The target is a response regulatory domain-containing protein.

Target sequence: MAILIVEDNPTNAMILKHLARKVTDEEIVIEPDAGKALTMCHNRLFAMLIVDHILPGMSGLQFVKAIRMTSRYDEVPVVMVTADHEPGLREAARQGGVTDFLTKPVEAVAFRSLISSCLGQRPDPAALAI

Starting binder sequence: SSFLSPAERAWIKMMKKTIDSIAEHLKKRGKTERAKKVREAFEKYEEGKKNGDPEADDEFYDVFDENVGDEEFDEILREFRQ

Computed backbone of the complex, before any changes:
């Protein structure tokens, strides 16, 4: 399975991918365009989404709300990357379907802990088989 | 014969600036061989992307991850982000 990172800044995308590769061997896909990212989510099921809030054209929150309209993404962990000092955003984001937050600047230890927790919440495929 | 769109070329130019800053940080800390490896890996990455090599991303990150550790990365981020 794969992790999708929606981030339009090359430096931030490089940072997030590097940190994610420290935690998991899953394929990591970077898509800078939120519209193209929605199309990718329609065409394949990602294990987890990491979405920057500030994106051109469509905010990270708008992106999350859109993918939660599809039932196949109801239980997929969604992490939003936010700047410090956005308390109103965090409440609105949770109501929109964001499961967890990473605060900028992203720190390696906090990232590893959060990503490991999110990946551990996935349904066990063996438990679904009869 | 280029496999890169203008947007992809701009993306790679920004990556280069980031890599150059990381390499200079490593050199300042006495990690000259790691800085060299990261720069050489990125040069190979640029060439691979221009030629449409599907392995270019993974090959770059394999080297990048090995040569930039968590402690160095957190220090670089503090200097890189004001």
């Amino acid at each position: 399975m794969a992790i999708l990172i929606v981030e339009d800044n090359p430096t931030n995308a490089m940072i997030l991918k590097h940190l994610a590769r420290k935690v998991t061997d899953e394929e990591i896909v970077i898509e800078p365009d939120a519209g193209k990212a929605l199309t990718m989510c329609h065409n394949r099921l990602f294990a987890m989404l990491i979405v920057d809030h500030i994106l051109p054209g469509m905010s990270g929150l708008q992106f999350v709300k859109a993918i939660r309209m599809t039932s196949r993404y109801d239980e997929v962990p969604v992490v939003m990357v936010t700047a410090d000092h956005e308390p109103g955003l965090r409440e609105a984001a949770r109501q929109g379907g964001v499961t967890d937050f990473l605060t900028k600047p992203v720190e390696a230890v906090a990232f590893r802990s959060l990503i490991s927790s999110c990946l551990g919440q996935r349904p066990d495929p063996a438990a679904l088989a009869i | 014969s280029s496999f890169l769109s203008p947007a992809e070329r701009a993306w790679i130019k920004m990556m280069k600036k980031t890599i150059d800053s990381i390499a200079e940080h490593l050199k300042k800390r006495g990690k000259t061989e790691r800085a060299k490896k990261v720069r050489e890996a990125f040069e190979k990455y640029e060439e691979g992307k221009k030629n449409g090599d599907p392995e270019a991303d993974d090959e770059f990150y394999d080297v990048f991850d090995e040569n930039v550790g968590d402690e160095e990365f957190d220090e670089i981020l503090r200097e890189f982000r004001q």

Nothing here was measured: every structure and every outcome is a computed prediction.

## Trial 1: M15→Y and R81→K

Binder M15, in helix 1, rested against target M14, while binder R81, in helix 4, grazed target K104 and P105. Our model suggested that M15→Y with R81→K greatly hindered recognition of the target. The variant could not be placed reliably and was dropped. A rigid tyrosine ring may fit poorly where flexible methionine lay, but neither edit was tested alone.

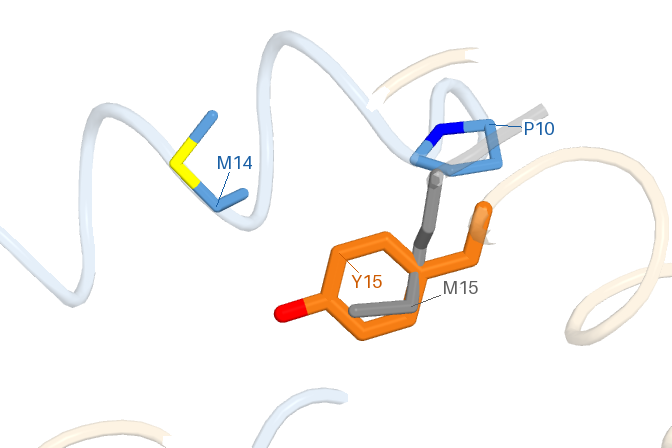
M15→Y beside target P10 and M14, with the old side chain gray, the new one orange and target residues blue. Here and below, any dashes link polar atoms that lie close in one sampled model; a bond that most other predictions lack is treated as absent in the text.

## Trial 2: D70→E

Binder D70, in helix 4, touched target A108 and formed a salt bridge with R112. Against the target, D70→E made for a worse predicted binder and was not kept. Glutamate retained both partners, but binder F64 lost contact with target M14. The charge was unchanged, so the extra length may have shifted the neighboring packing.

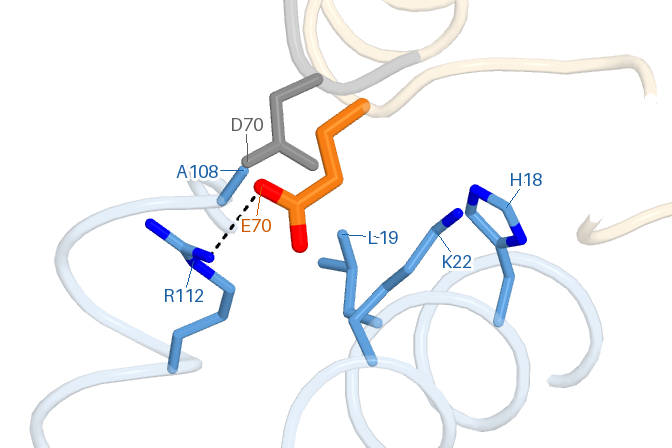
D70→E with target H18, L19, K22, A108 and R112.

## Trial 3: D58→A and D65→Y

In helix 3, binder D58 only brushed target R21, whereas D65 formed a salt bridge with it and a hydrogen bond to target H18. Once D58→A and D65→Y were introduced, predicted binding became far weaker. No dependable complex emerged. Losing the polar contacts of D65 seems the likelier cause, although the edits were not separated.

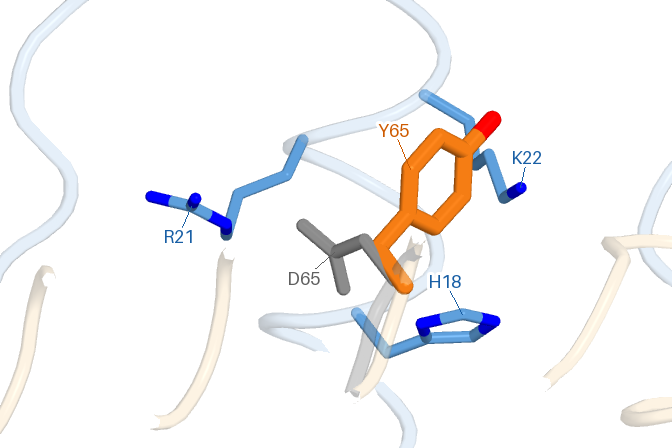
D65→Y, laid onto the earlier design's pose, with target H18, R21 and K22.

## Trial 4: D57→I and D62→W

Also in helix 3, binder D57 lightly touched target K17, and D62 formed a salt bridge with target R21. The model suggested that D57→I with D62→W severely hindered recognition, leaving the binding mode uncertain. Hydrophobic side chains probably suit this basic patch less well than acids do. The starting sequence remained the best design so far.

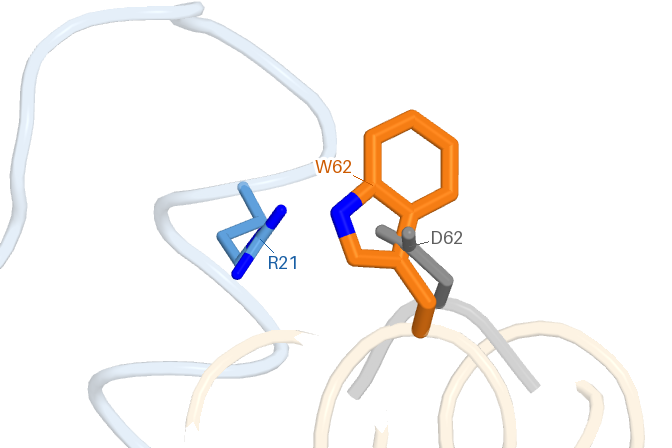
D62→W beside target R21.

## Trial 5: I19→V and R81→N

Binder I19, in helix 1, lay against target M14, and binder R81 skimmed target K104 and P105. Together, I19→V and R81→N made for a better predicted binder, and both were carried forward. The smaller V19 only just reached target M14, while N81 settled against P105. A short, neutral side chain may sit more comfortably than arginine near the positive K104, though either edit could account for the gain.

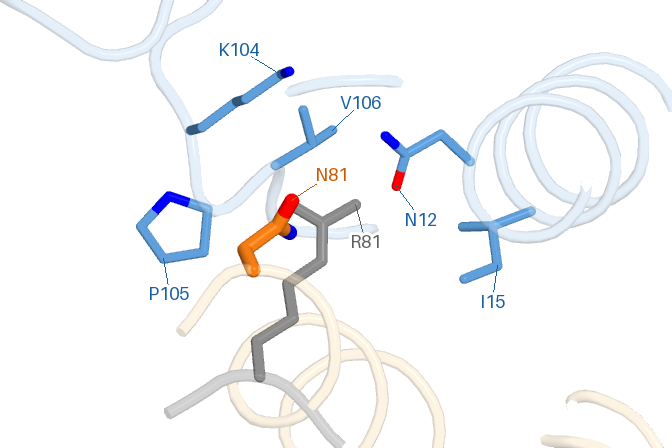
R81→N with target N12, I15, K104, P105 and V106.

## Trial 6: M15→I

Binder M15 still leaned on target M14. Once M15→I was introduced, modelled binding became weaker than in the best design so far. The isoleucine touched target P10 as well as M14, but binder D70 lost contact with target A108. Branching close to the backbone may have altered how the binder sat, so a new local contact need not mean a better interface.

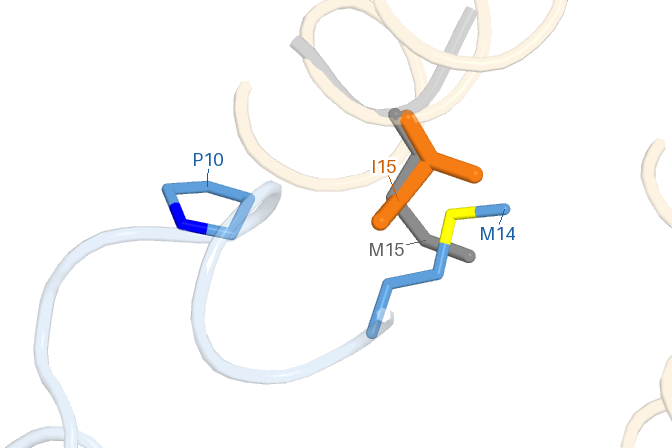
M15→I beside target P10 and M14.

## Trial 7: M15→E and D74→A

Binder M15 contacted target M14, while D74, in helix 4, touched target E107 and hydrogen-bonded to the backbone of A108. Our model suggested that M15→E with D74→A enhanced recognition, and both edits were kept. E15 still lay against target M14, and A74 had no lasting contact. Elsewhere, binder D65 gained a backbone hydrogen bond with target K22, and binder I76 met target I15. Removing an acid beside E107 may have relieved repulsion, but its contribution was not isolated.

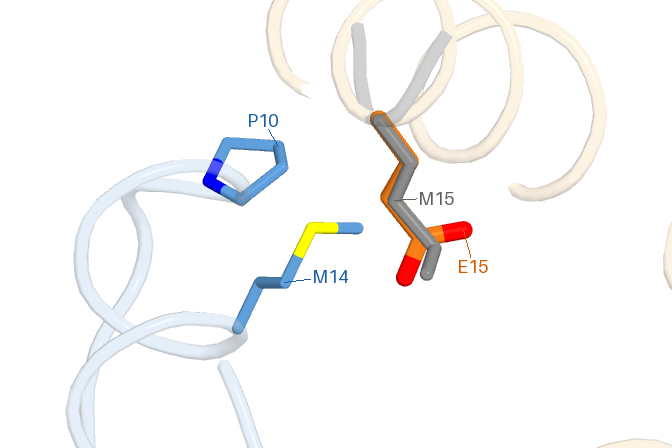
M15→E beside target P10 and M14.

## Trial 8: F73→D and L77→R

In helix 4, binder F73 covered target I15 and H18, and L77 touched target I15 and V106. F73→D with L77→R made for a far worse predicted binder, with no trustworthy placement. Both edits brought charge to a largely hydrophobic patch, where shedding the surrounding water would probably be costly.

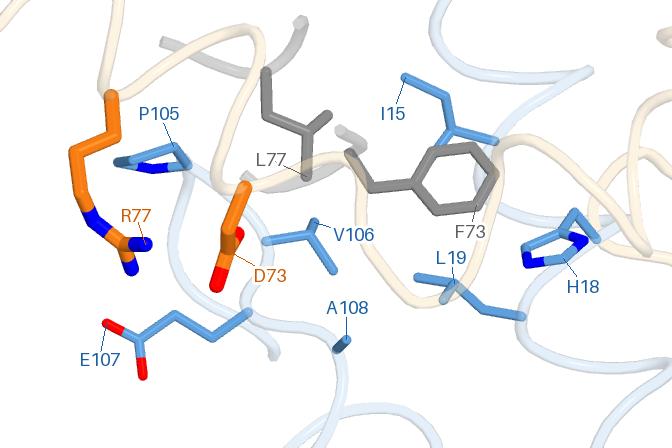
F73→D and L77→R, laid onto the earlier design's pose, with target residues including I15, H18, L19 and V106.

## Trial 9: E15→Q and D70→V

Binder E15 lay against target M14, and D70 engaged target A108 and R112. Once E15→Q and D70→V were introduced, computed binding became weaker. Q15 kept its contact, but V70 only grazed its partners. Binder V68 gained a backbone hydrogen bond to target H18, while D65 and I76 lost packing against target H18 and I15, respectively. The missing R112 salt bridge is a plausible cause, though E15→Q may have contributed.

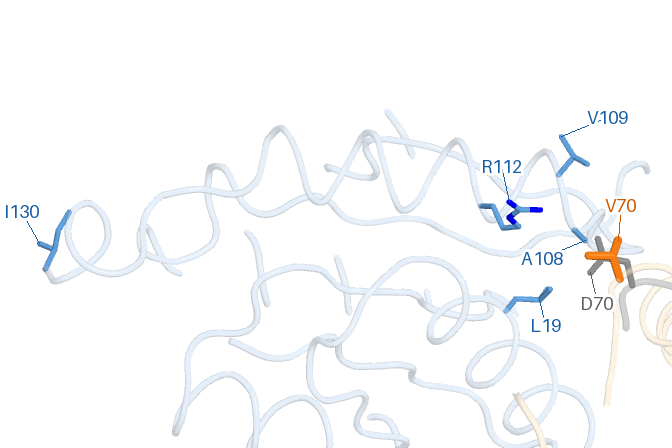
D70→V with target L19, A108, V109, R112 and I130.

## Trial 10: W11→Y and Y61→F

Binder W11, in helix 1, spread across target D8, N9, P10, A13, I30 and P32. Y61, in helix 3, lay along target M14, K17, H18 and R21. The model suggested that W11→Y with Y61→F strongly hindered recognition, and it gave no reliable complex. Staying aromatic was not enough: the smaller ring at 11, the lost hydroxyl at 61, or both may have mattered.

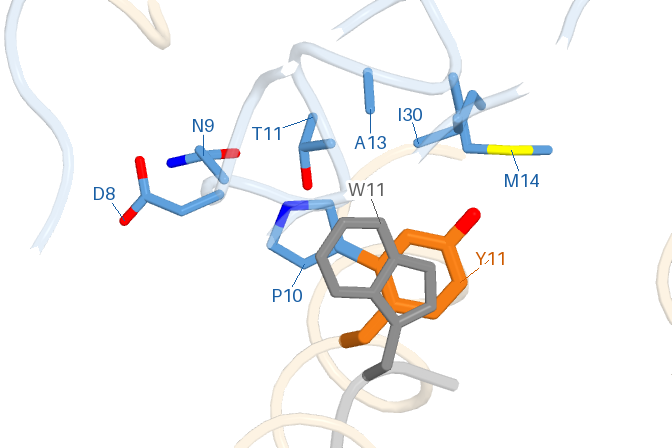
W11→Y with target residues including D8, N9, P10, A13 and I30.

## Trial 11: D62→W and I76→Q

Binder D62 paired with target R21, and I76, in helix 4, rested on target I15. D62→W with I76→Q made for a much worse predicted binder whose position was uncertain. The pair probably sacrificed both a salt bridge and a hydrophobic contact. Both variants containing D62→W fared badly, but each carried another edit.

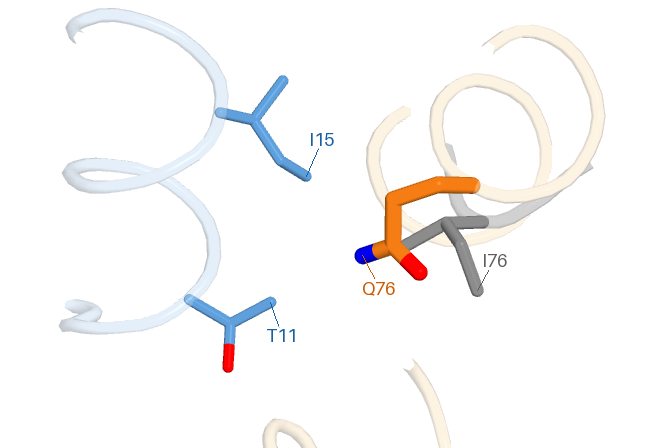
I76→Q beside target T11 and I15.

## Trial 12: D58→I and F64→M

In the best design so far, binder D58 formed a salt bridge with target R21, and F64, also in helix 3, contacted target M14 and H18. Once D58→I and F64→M were introduced, the binder was expected to bind more weakly. I58 scarcely reached R21, M64 kept only M14, and binder D65 lost its packing against H18. Either the lost charge pair or the thinner coverage of H18 could explain the decline.

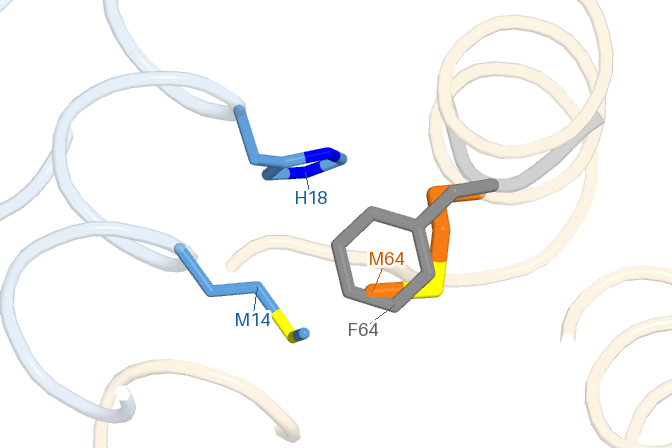
F64→M beside target M14 and H18.

## Trial 13: W11→I

Binder W11 spanned the target surface from D8, N9 and P10 to A13, I30 and P32. Our model suggested that W11→I alone greatly hindered recognition. No convincing bound arrangement remained. Isoleucine is hydrophobic too, so this site probably depends on the broad, flat ring system of tryptophan.

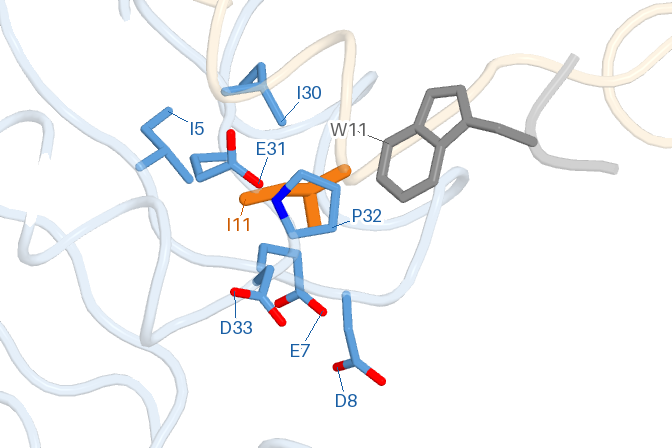
W11→I, laid onto the earlier design's pose, with target residues including E7, D8, I30 and P32.

## Trial 14: D70→S

Binder D70 touched target A108 and paired with R112. Against the target, D70→S made for a worse predicted binder. Serine offered R112 a hydrogen bond in place of the salt bridge. Binder V68 gained a backbone hydrogen bond to target H18, but binder F64, D65 and I76 each lost some packing. A neutral hydroxyl was apparently a poor substitute for the carboxylate.

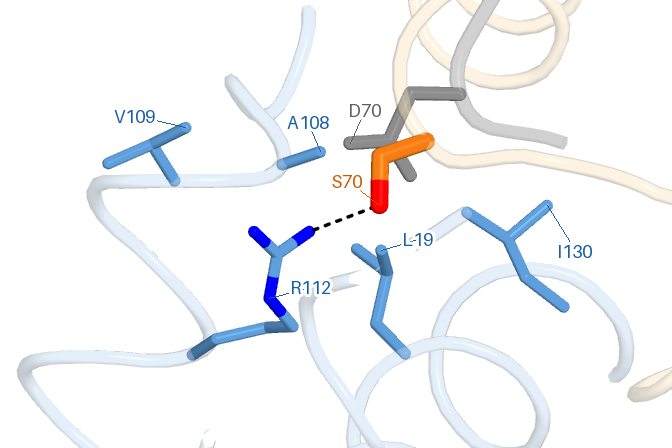
D70→S with target L19, A108, V109, R112 and I130.

## Trial 15: F60→D

Binder F60, in helix 3, made only glancing contact with target M14. Once F60→D was introduced, predicted binding became far weaker, and the binder could not be positioned with confidence. So light a contact does not explain the loss. The ring may support the binder's own fold, or a charge may be poorly tolerated near target M14.

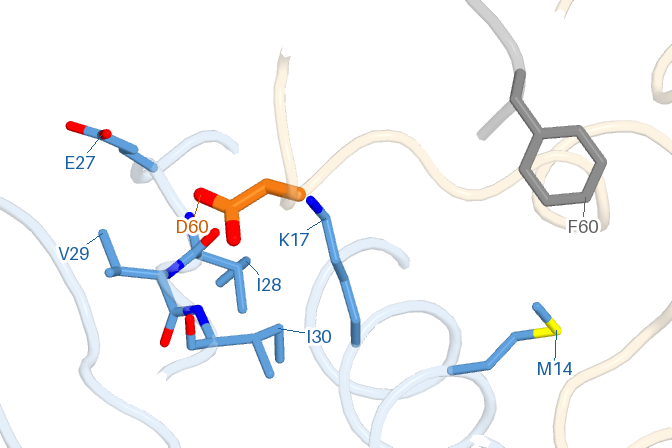
F60→D, laid onto the earlier design's pose, with target residues including M14, K17 and I30.

## Trial 16: F73→A

Binder F73 lay against target I15 and H18. The model suggested that F73→A enhanced recognition, and the edit was kept. Alanine only brushed target I15, H18 and L19. However, V68, in a binder loop, now rested on target H18 and made backbone hydrogen bonds with H18 and K22, while binder D65 lost its bond to K22. Removing the ring without adding a charge may have let the loop settle closer.

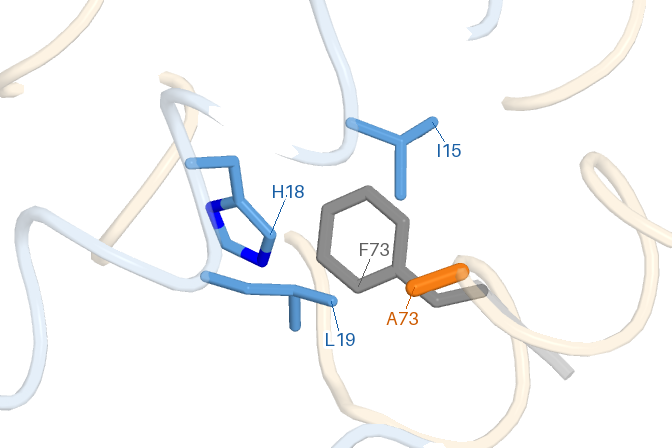
F73→A with target I15, H18 and L19.

## Trial 17: V19→I and D70→Q

Binder V19 now sat against target M14, and D70 retained target A108 and R112. V19→I with D70→Q made for a worse predicted binder and was not kept. I19 still touched M14, while Q70 hydrogen-bonded to target H18 and R112 and contacted L19 and K22. Binder A73 gained packing against target I15, but binder Y61, F64 and V68 each lost some. The new hydrogen bonds probably did not repay the lost salt bridge and packing, though V19→I may share responsibility.

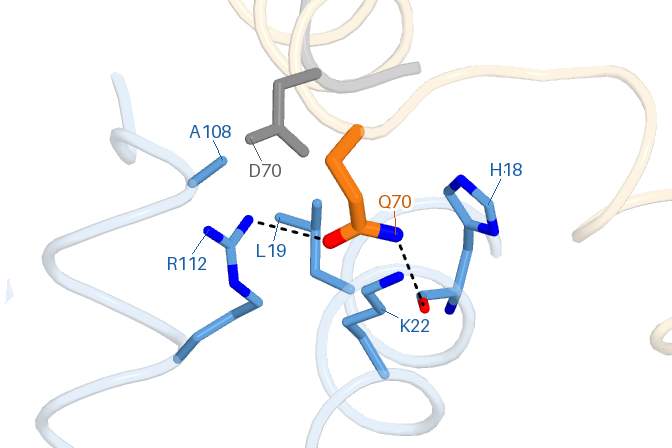
D70→Q with target H18, L19, K22, A108 and R112.

## What the predictions favor

The best design overall came from trial 16 and carried M15→E, I19→V, F73→A, D74→A and R81→N. It ranked far above the start, with a confidently predicted interface.

Final binder sequence: SSFLSPAERAWIKMEKKTVDSIAEHLKKRGKTERAKKVREAFEKYEEGKKNGDPEADDEFYDVFDENVGDEEAAEILREFNQ

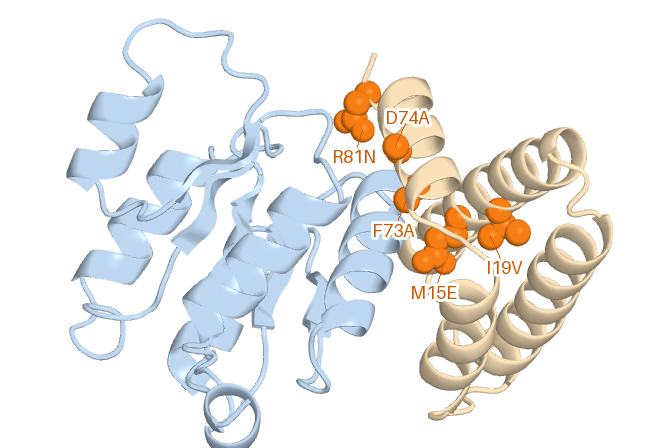
The final complex, with the target pale blue, the binder pale orange and side chains that differ from the start as orange spheres.

The predictions favor tryptophan at binder position 11, spanning the target surface around P10 and I30. They also favor keeping aromatic F60, Y61 and F64 around target M14, and hydrophobic I76 and L77 against target I15. Of these, only W11 and F60 were tested alone. Binder T18 and F80 contacted target T11 but were never varied.

Around this packing, the favored design meets the target's basic residues with acids: binder D57 faces K17, D58, D62 and D65 face R21, and D70 faces R112. At position 70, aspartate was preferred even to glutamate. Small alanine was preferred to phenylalanine at 73, while E15, V19, A74 and N81 have support only as parts of paired edits.

The predictions argue against shrinking W11, replacing the salt-bridging acids with hydrophobic residues, or putting charge into the nonpolar contacts around binder positions 60, 73 and 77.